A minibinder against an RlpA-like barrel domain, swap by swap

We begin with an 89-residue helical minibinder that lays its third helix across the loops and strands of its target, the RlpA-like protein double-psi beta-barrel domain-containing protein from Tieghemiomyces parasiticus. Every structure and binding effect here is a model's prediction, and none is an experimental finding.

The target: MVSFSNSLLFLGAGAATIVINAGTAAASPGPNMEPPSPPSYRRSAQPVYQRSPQDSSSSDVGEEFTGDGTYYSPSVGTGACGWDNTDEEFVAALNADQFGSPANPNASPFCGRNITVTGPKGSVNATIVDKCPVCHQGDIDLSPTAFDQIADQAEGRVPISWTFVD

The starting design: ESFYQLAIRYLKENRDYFKKIYDKLLEESGKVTKEQAAELFRELMKKTKEANGMKESDVPESDINSIIKRLVVMVEQAGSFDKFVEKVQ

Predicted starting complex, target first:
Amino acid sequence: MVSFSNSLLFLGAGAATIVINAGTAAASPGPNMEPPSPPSYRRSAQPVYQRSPQDSSSSDVGEEFTGDGTYYSPSVGTGACGWDNTDEEFVAALNADQFGSPANPNASPFCGRNITVTGPKGSVNATIVDKCPVCHQGDIDLSPTAFDQIADQAEGRVPISWTFVD
Amino acid sequence: ESFYQLAIRYLKENRDYFKKIYDKLLEESGKVTKEQAAELFRELMKKTKEANGMKESDVPESDINSIIKRLVVMVEQAGSFDKFVEKVQ
Repeated sequence: MVSFSNSLLFLGAGAATIVINAGTAAASPGPNMEPPSPPSYRRSAQPVYQRSPQDSSSSDVGEEFTGDGTYYSPSVGTGACGWDNTDEEFVAALNADQFGSPANPNASPFCGRNITVTGPKGSVNATIVDKCPVCHQGDIDLSPTAFDQIADQAEGRVPISWTFVD
Repeated sequence: ESFYQLAIRYLKENRDYFKKIYDKLLEESGKVTKEQAAELFRELMKKTKEANGMKESDVPESDINSIIKRLVVMVEQAGSFDKFVEKVQ
């Protein structure tokens, strides 16, 4: 072959791509401990994000951010929060300036937080499940399904406003 | 300089290499699938690390995945590899 580092891509007519997904399932232990977000545990330990993980006696739903909305494909691989999400879920990746670079991204307080994003076509609610390393302050990268609610995908990048919700 | 910026520079400096792979996939299949594009960009990430003397652990895998997830839709939206390379920053 011209370049053996290239040979993996020559299998385009074949199915040599599964390996890249299977090799990254490192963060989630089996059926033992649950995700770290301890919601209101009086009801159950299920992952219900009824309110902010910090002890907020009032709503944080007041701070509006502005930036650009774009879309990405969650199904390509595991996100920064350690979850495997699909392109059909209403999920988002938070820009790197707000997400930061925590030692364990799976434990980020942003993981599992909900946002309402408003764009030219309307608004959508989405859950933060990932970090967008190429995004800047105020930007949100949405699943294609979520992006469809705020803009046509052909626009690619649209102005948005958004808030954390409950 | 972020790893993403290094990867985009490497892509643009080695454009013909990646374009040849992309065009061959397109010719053989009529379409470059998300999986094929992800493989191409994973190769880009690998070569970028090699070119910069980086260890596997120097860039979190979640950052690698997040970059790939975005590049996959960008190349799909651009409609051609050349337009994608011109737009990506």

Along that third helix, the binder's K69 reaches across the target's stretch from Y72 to T78 and forms a salt bridge with target D130. Binder V73 rests against target Y71, Y72 and S73, while binder D63 and R70 pair with the opposite charges of target K131 and D141. From the other helices, binder Y4 leans on target V134, and binder K34 pairs with target D87. Each variant is built on the best design so far, which we call the incumbent, and is compared with it.

We start with P60L, in the binder's loop before the third helix, where the proline has no lasting contact with the target. With the incumbent as the baseline, P60L raises predicted affinity. The leucine just grazes target P105, the binder shifts, and its R70 loses a hydrogen bond to target T70. A longer nonpolar side chain may help, as may a freer backbone, but so faint a contact hardly explains the gain. P60L is carried forward.

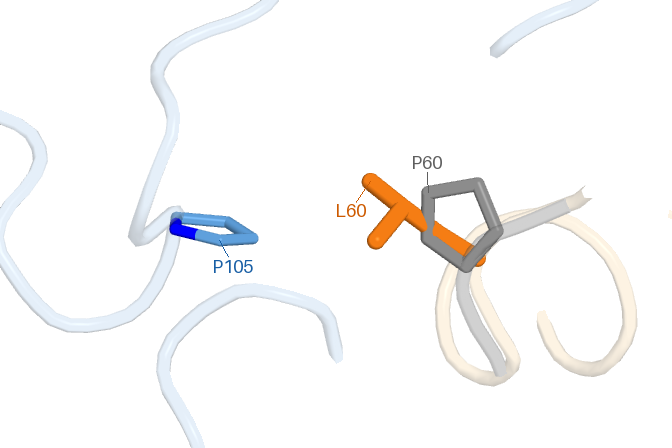
P60L beside target P105, with the old side chain in gray, the new one in orange and target residues in blue. Each close-up shows one of several predicted models, with close polar atoms joined by dashes; the text counts only contacts that most of the models share.

Next is Y4K+R70A. The binder's tyrosine lies against target V134, and its arginine touches target T70, hydrogen-bonds to the backbone of Y71 and pairs with D141, despite the like charge of R157 nearby. Predicted affinity falls sharply relative to the incumbent. The model can no longer place the binder with confidence. Losing an aromatic ring and a salt bridge together is a plausible cause, though we cannot divide the blame.

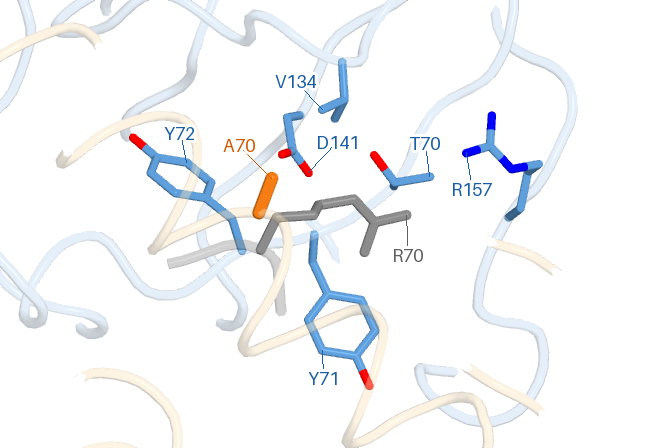
R70A with target T70, Y71, Y72, V134, D141 and R157.

K69H changes the binder lysine that spans target Y72, S73, P74, V76 and G77, hydrogen-bonds to the backbone of S73, G77 and T78, and pairs with D130. For this variant, binding probably deteriorates a great deal. In a shifted pose, histidine keeps much of the surface contact, but of the polar links only the bond to G77 survives. Shorter and mostly uncharged, it seems unable to replace an amine that serves an aspartate and several backbone groups at once.

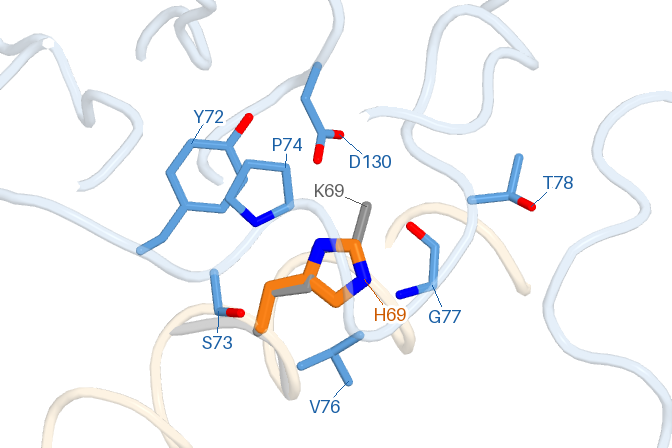
K69H, with the old binder laid onto the new pose, among target Y72, S73, P74, V76, G77, T78 and D130.

Now take K49F+Q77K. Binder K49, in the second helix, has no stable contact, while Q77, in the third, at this point hydrogen-bonds to the backbone of target Q153. Set against the incumbent, the variant's predicted binding is superior. F49 makes no stable contact either, but K77 bonds to the backbone of target A154 and lies along A154 and G156. As the pose adjusts, binder R42 gains a bond to the backbone of target V76, and binder R70 regains its bond to target T70 and meets V134. The contacts point toward the lysine, but neither swap is tested alone. Both are carried forward.

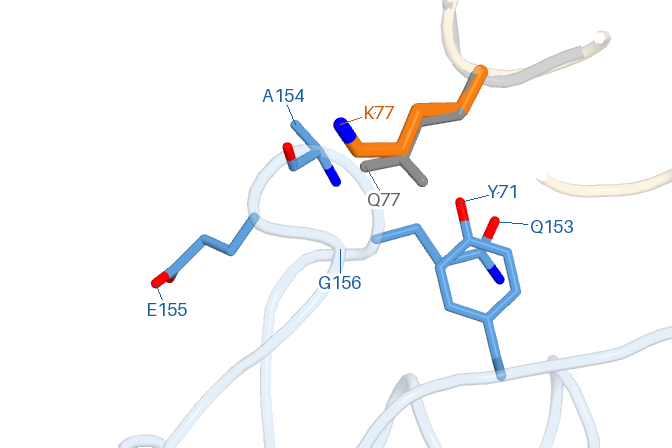
Q77K, with the old binder laid onto the new pose, near target Y71, Q153, A154 and G156.

In R15E+K77F, the binder's R15 is a first-helix residue without a steady partner, and K77 is the lysine we just saw against target A154 and G156. The likely effect is that binding gets much weaker. E15 finds no partner, and F77 keeps only a contact with A154. The binder moves, separating its L60 from target P105 and breaking the polar links from its R70 to target T70 and D141. A ring that cannot donate a hydrogen bond may suit this spot poorly, though the charge reversal could also contribute.

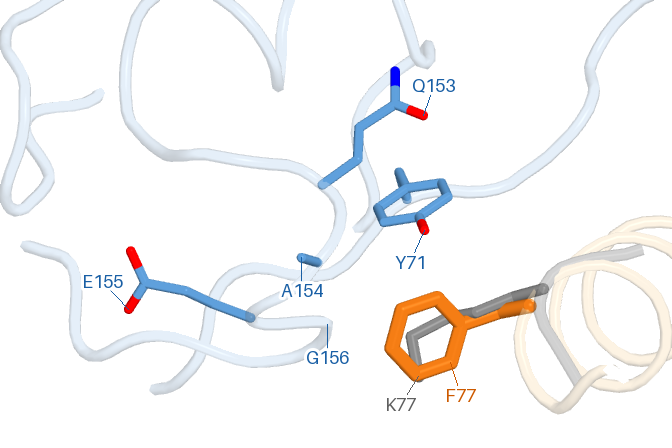
K77F near target Y71, Q153, A154 and G156.

V73L adds one carbon to the binder valine nestled against target Y71, Y72 and S73. This variant is likely to bind far less avidly than the incumbent. No reliable placement emerges, so we have no new contacts to inspect. The valine presumably sits too close to the target to leave room for a longer side chain.

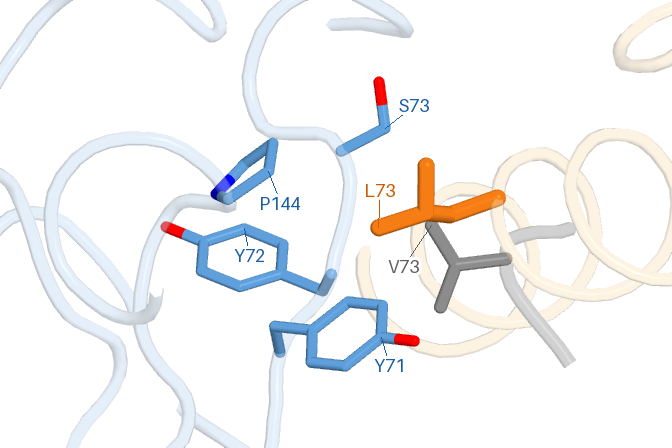
V73L with target Y71, Y72, S73 and P144.

With L60N we return to the binder's loop, where the leucine has by now settled against target P105. Taking the incumbent as the baseline, L60N lowers predicted affinity. Asparagine only brushes P105, the pose changes, and binder R70 loses touch with target V134. Since both proline and asparagine do less well than leucine, the likely advantage is a nonpolar side chain long enough to reach the target's proline ring.

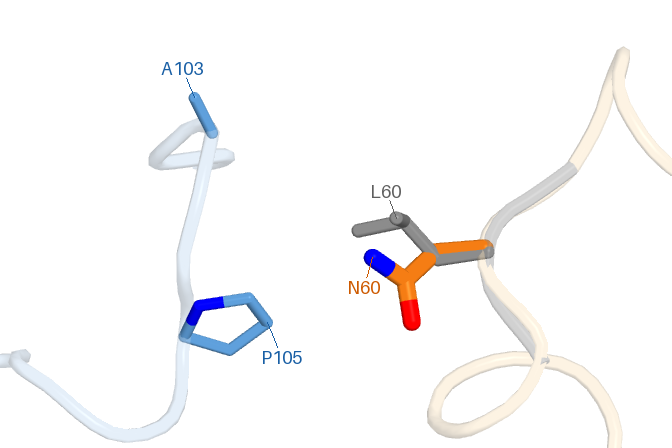
L60N, with the old binder laid onto the new pose, near target A103 and P105.

E39K reverses a charge on the binder's second helix, at a glutamate with no persistent target contact. Computed affinity roughly matches the incumbent's. The lysine is equally unengaged, and although the binder shifts and its R42 loses the bond to target V76, there is no clear cost. The incumbent stays.

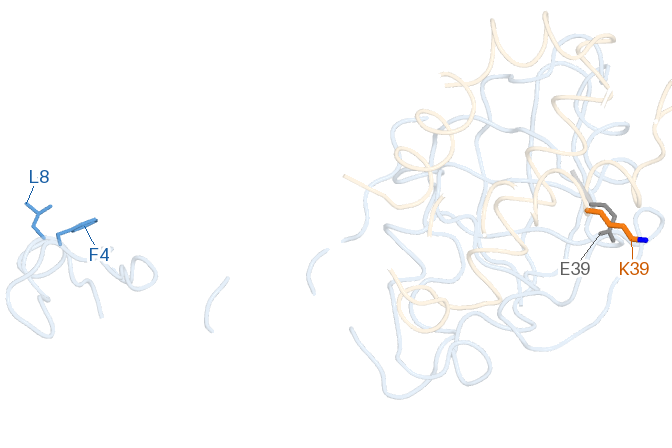
E39K with target F4 and L8.

On the same helix, K34Y replaces a binder lysine that touches target S73 and forms a salt bridge with D87. Binding probably deteriorates markedly. Tyrosine still touches S73 but cannot supply the charge for D87. Elsewhere, binder V72 comes away from target V76, and binder K77 no longer lies snugly against target A154. The lost ion pair is the simplest explanation.

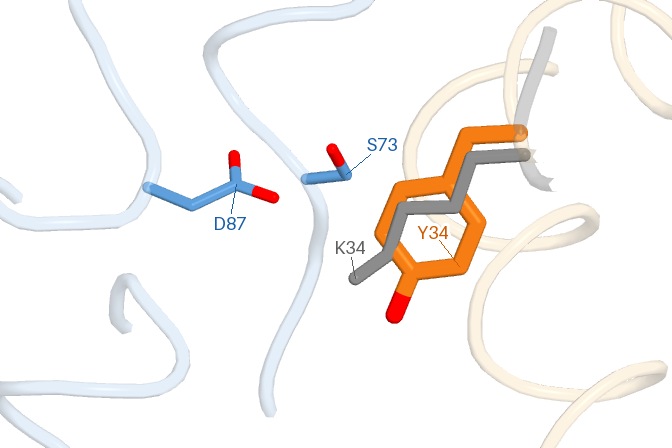
K34Y with target S73 and D87.

Y4Q changes only the first-helix tyrosine that the binder rests on target V134. Against the incumbent, its modelled binding is far inferior. Glutamine still reaches V134, but the pose moves: binder I68 meets target V76, while binder K69 loses its bond to target T78 and binder R70 loses its close fit against target T70. Reaching the valine is apparently not enough, and a broad aromatic face may hold the binder in position better than a flexible amide.

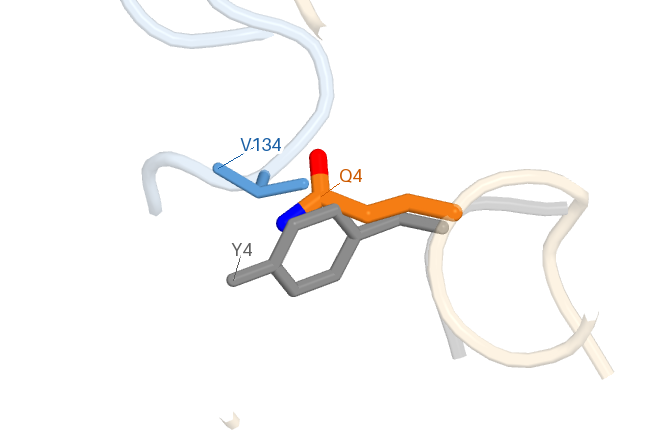
Y4Q beside target V134.

K77R keeps the positive charge at the binder position that bonds to the backbone of target A154 and touches A154 and G156. The likely effect is that binding gets much stronger. Arginine gives up that backbone bond but keeps both surface contacts, and it now lies against target Y71 and hydrogen-bonds to it. With the accompanying shift, binder R70 trades its close fit against target T70 for contact with C132 and D141. The long side chain and its flat guanidinium tip seem to bridge Y71 and the patch around A154 as lysine does not. K77R is carried forward.

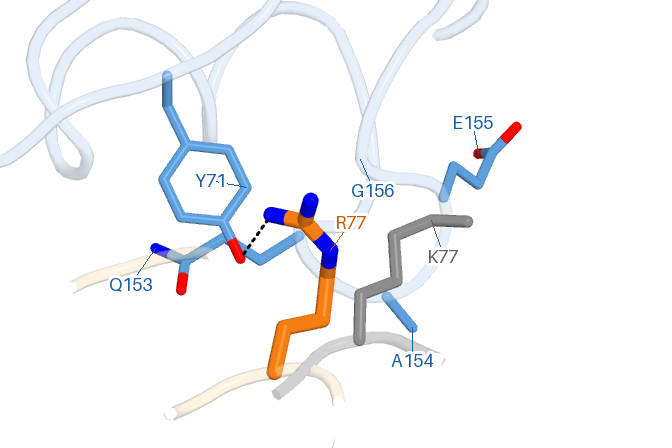
K77R near target Y71, Q153, A154 and G156.

R77Q puts the original glutamine in place of that binder arginine, with its contacts to target Y71, A154 and G156. The variant is likely to bind much less avidly than the incumbent. Glutamine hydrogen-bonds to Y71 and to the backbone of Q153 and A154, yet lacks arginine's close packing. Binder R70 slips back against target T70, losing its hydrogen bond there and its close fit with C132 and D141. Hydrogen bonds alone therefore seem insufficient at position 77, where reach, packing and perhaps charge also count.

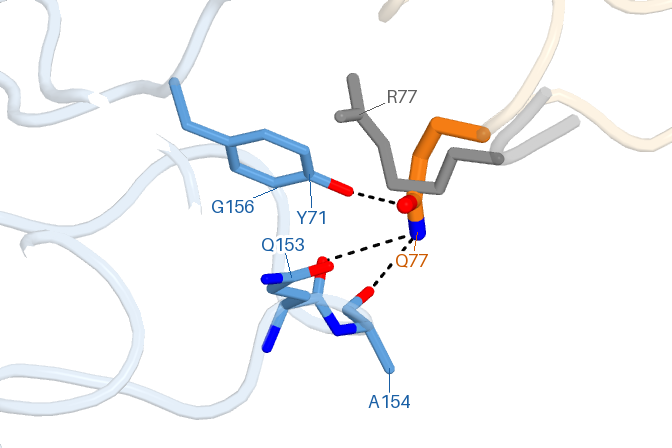
R77Q with target Y71, Q153, A154 and G156.

L25M+E28Q alters two residues of the binder's first helix, neither in regular contact with the target. With the incumbent as the baseline, the pair leaves predicted affinity about level. The pose moves, but neither new side chain engages the target, which probably explains the indifference. We keep the incumbent.

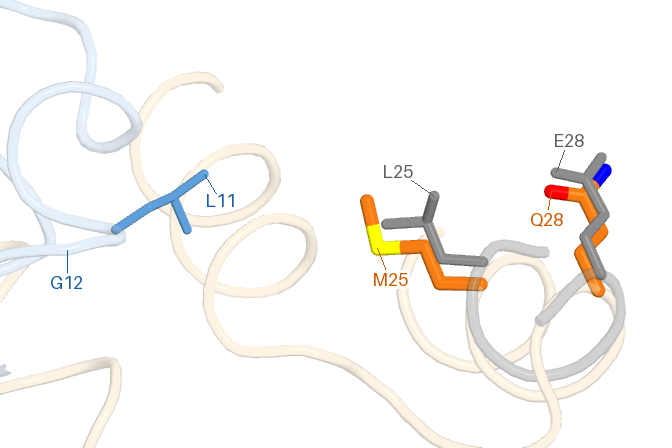
L25M+E28Q with target L11 and G12.

R77Y offers an aromatic ring with a hydroxyl where the binder's arginine spans target Y71, A154 and G156. Predicted affinity drops steeply relative to the incumbent. Tyrosine lies against Q153 and A154 and bonds to the A154 backbone, but leaves Y71 and G156. In the shifted complex, binder R42 loses target V76, and binder R70 moves from target C132 and V134 toward T70. As with the phenylalanine variant, a rigid, uncharged ring appears to be a poor match for this site.

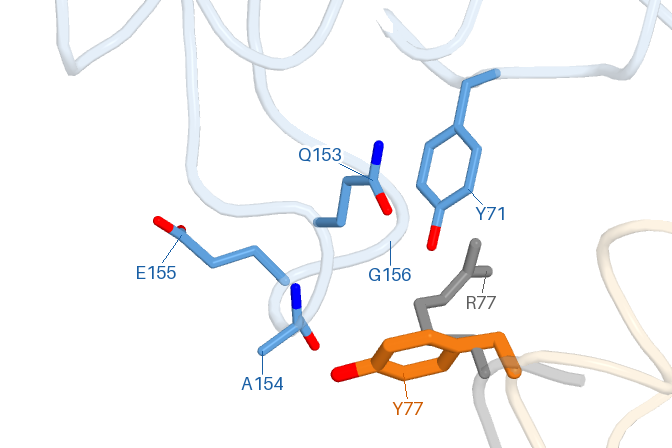
R77Y near target Y71, Q153, A154 and G156.

I21V trims one carbon from a first-helix residue of the binder that has no sustained target contact. Binding probably persists about unchanged. Valine also stays clear of the target, as we might expect of a conservative swap outside the interface, and the incumbent remains.

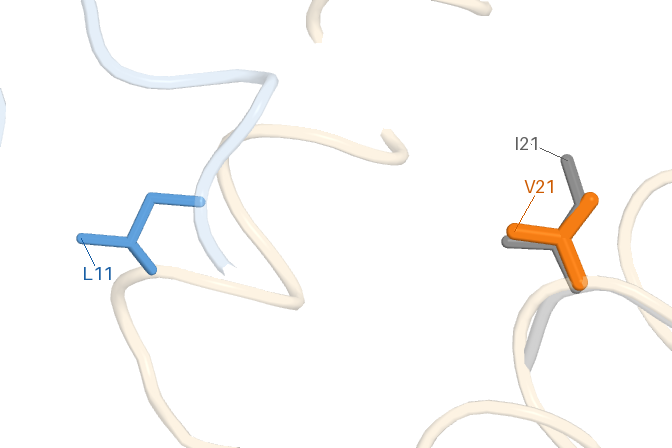
I21V with target L11.

E35H changes a glutamate on the binder's second helix that only skims target T17. Compared with the incumbent, its computed binding is far inferior. The model finds no convincing arrangement for the complex, and the glutamate's slight contact does not explain so large a loss.

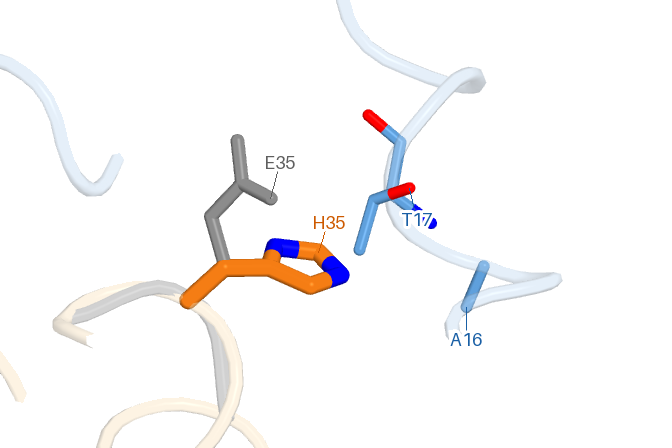
E35H, with the variant laid onto the earlier design's pose, near target A16 and T17.

In R42M+E61F, the binder gives up the arginine that hydrogen-bonds to the backbone of target V76, along with a third-helix glutamate that has no fixed partner. The likely effect is that binding gets far weaker. The docking becomes too uncertain to read contacts from. Methionine cannot make the arginine's bond, but E39K lost that bond without clear harm, so the added ring or the changed charges may matter too. The two swaps cannot be separated.

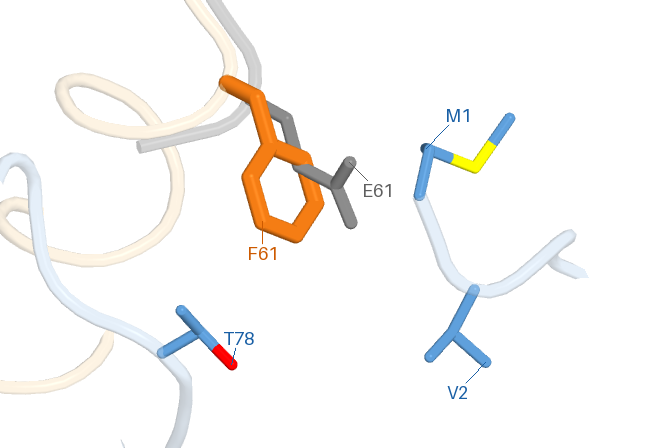
E61F, with the variant laid onto the earlier design's pose, near target M1, V2 and T78.

V73K puts a long, charged side chain where the binder's valine meets target Y71, Y72 and S73. This variant is likely to bind far less avidly than the incumbent. As with leucine, no trustworthy complex forms in the model. Both replacements are longer than valine, which suggests tight space, and lysine may also pay for burying its charge.

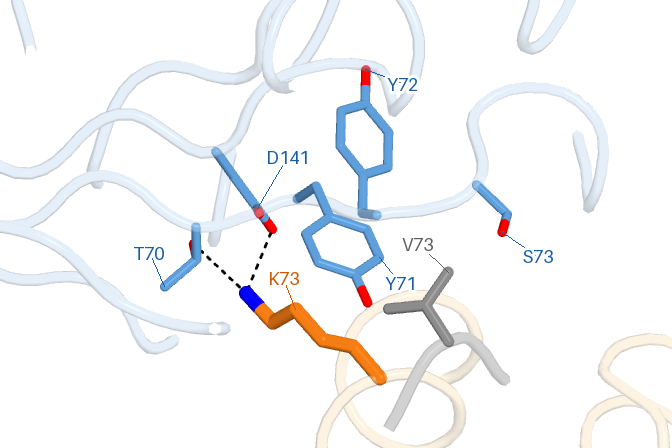
V73K with target T70, Y71, Y72, S73 and D141.

The best design overall is thus the one reached with K77R, which differs from the start by K49F+P60L+Q77R. It is predicted to bind far better than the starting design, and its interface is modelled with confidence.

Its sequence: ESFYQLAIRYLKENRDYFKKIYDKLLEESGKVTKEQAAELFRELMKKTFEANGMKESDVLESDINSIIKRLVVMVERAGSFDKFVEKVQ

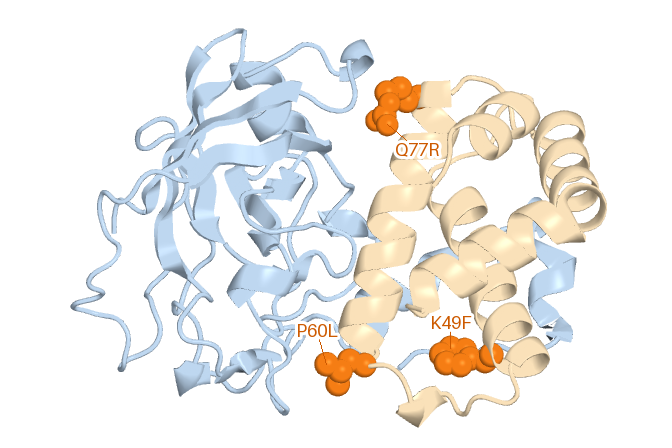
The whole final complex, with the target in pale blue, the binder in pale orange and the side chains that differ from the start as orange spheres.

So what does this target want from a binder? The predictions favor a third helix with lysine at 69 for target D130 and the neighboring backbone, a compact valine at 73 against target Y71 to S73, and arginine at 77 bridging target Y71, A154 and G156. Binder R70 pairs with target D141, and binder S62, D63, N65 and S66 extend the interface, though R70 is never changed alone and those four are untested. Around this helix, the predictions favor tyrosine at 4 for target V134, lysine at 34 for target D87, and leucine at 60 for target P105.

They argue against histidine at 69, longer side chains at 73, an aromatic ring or glutamine at 77, polar amides at 4 and 60, and tyrosine at 34. Binder E35, R42 and E61 are best left alone, although the reasons are uncertain. The swaps tried at 21, 25, 28 and 39, which make no steady contact with the target, leave predicted binding about where it was.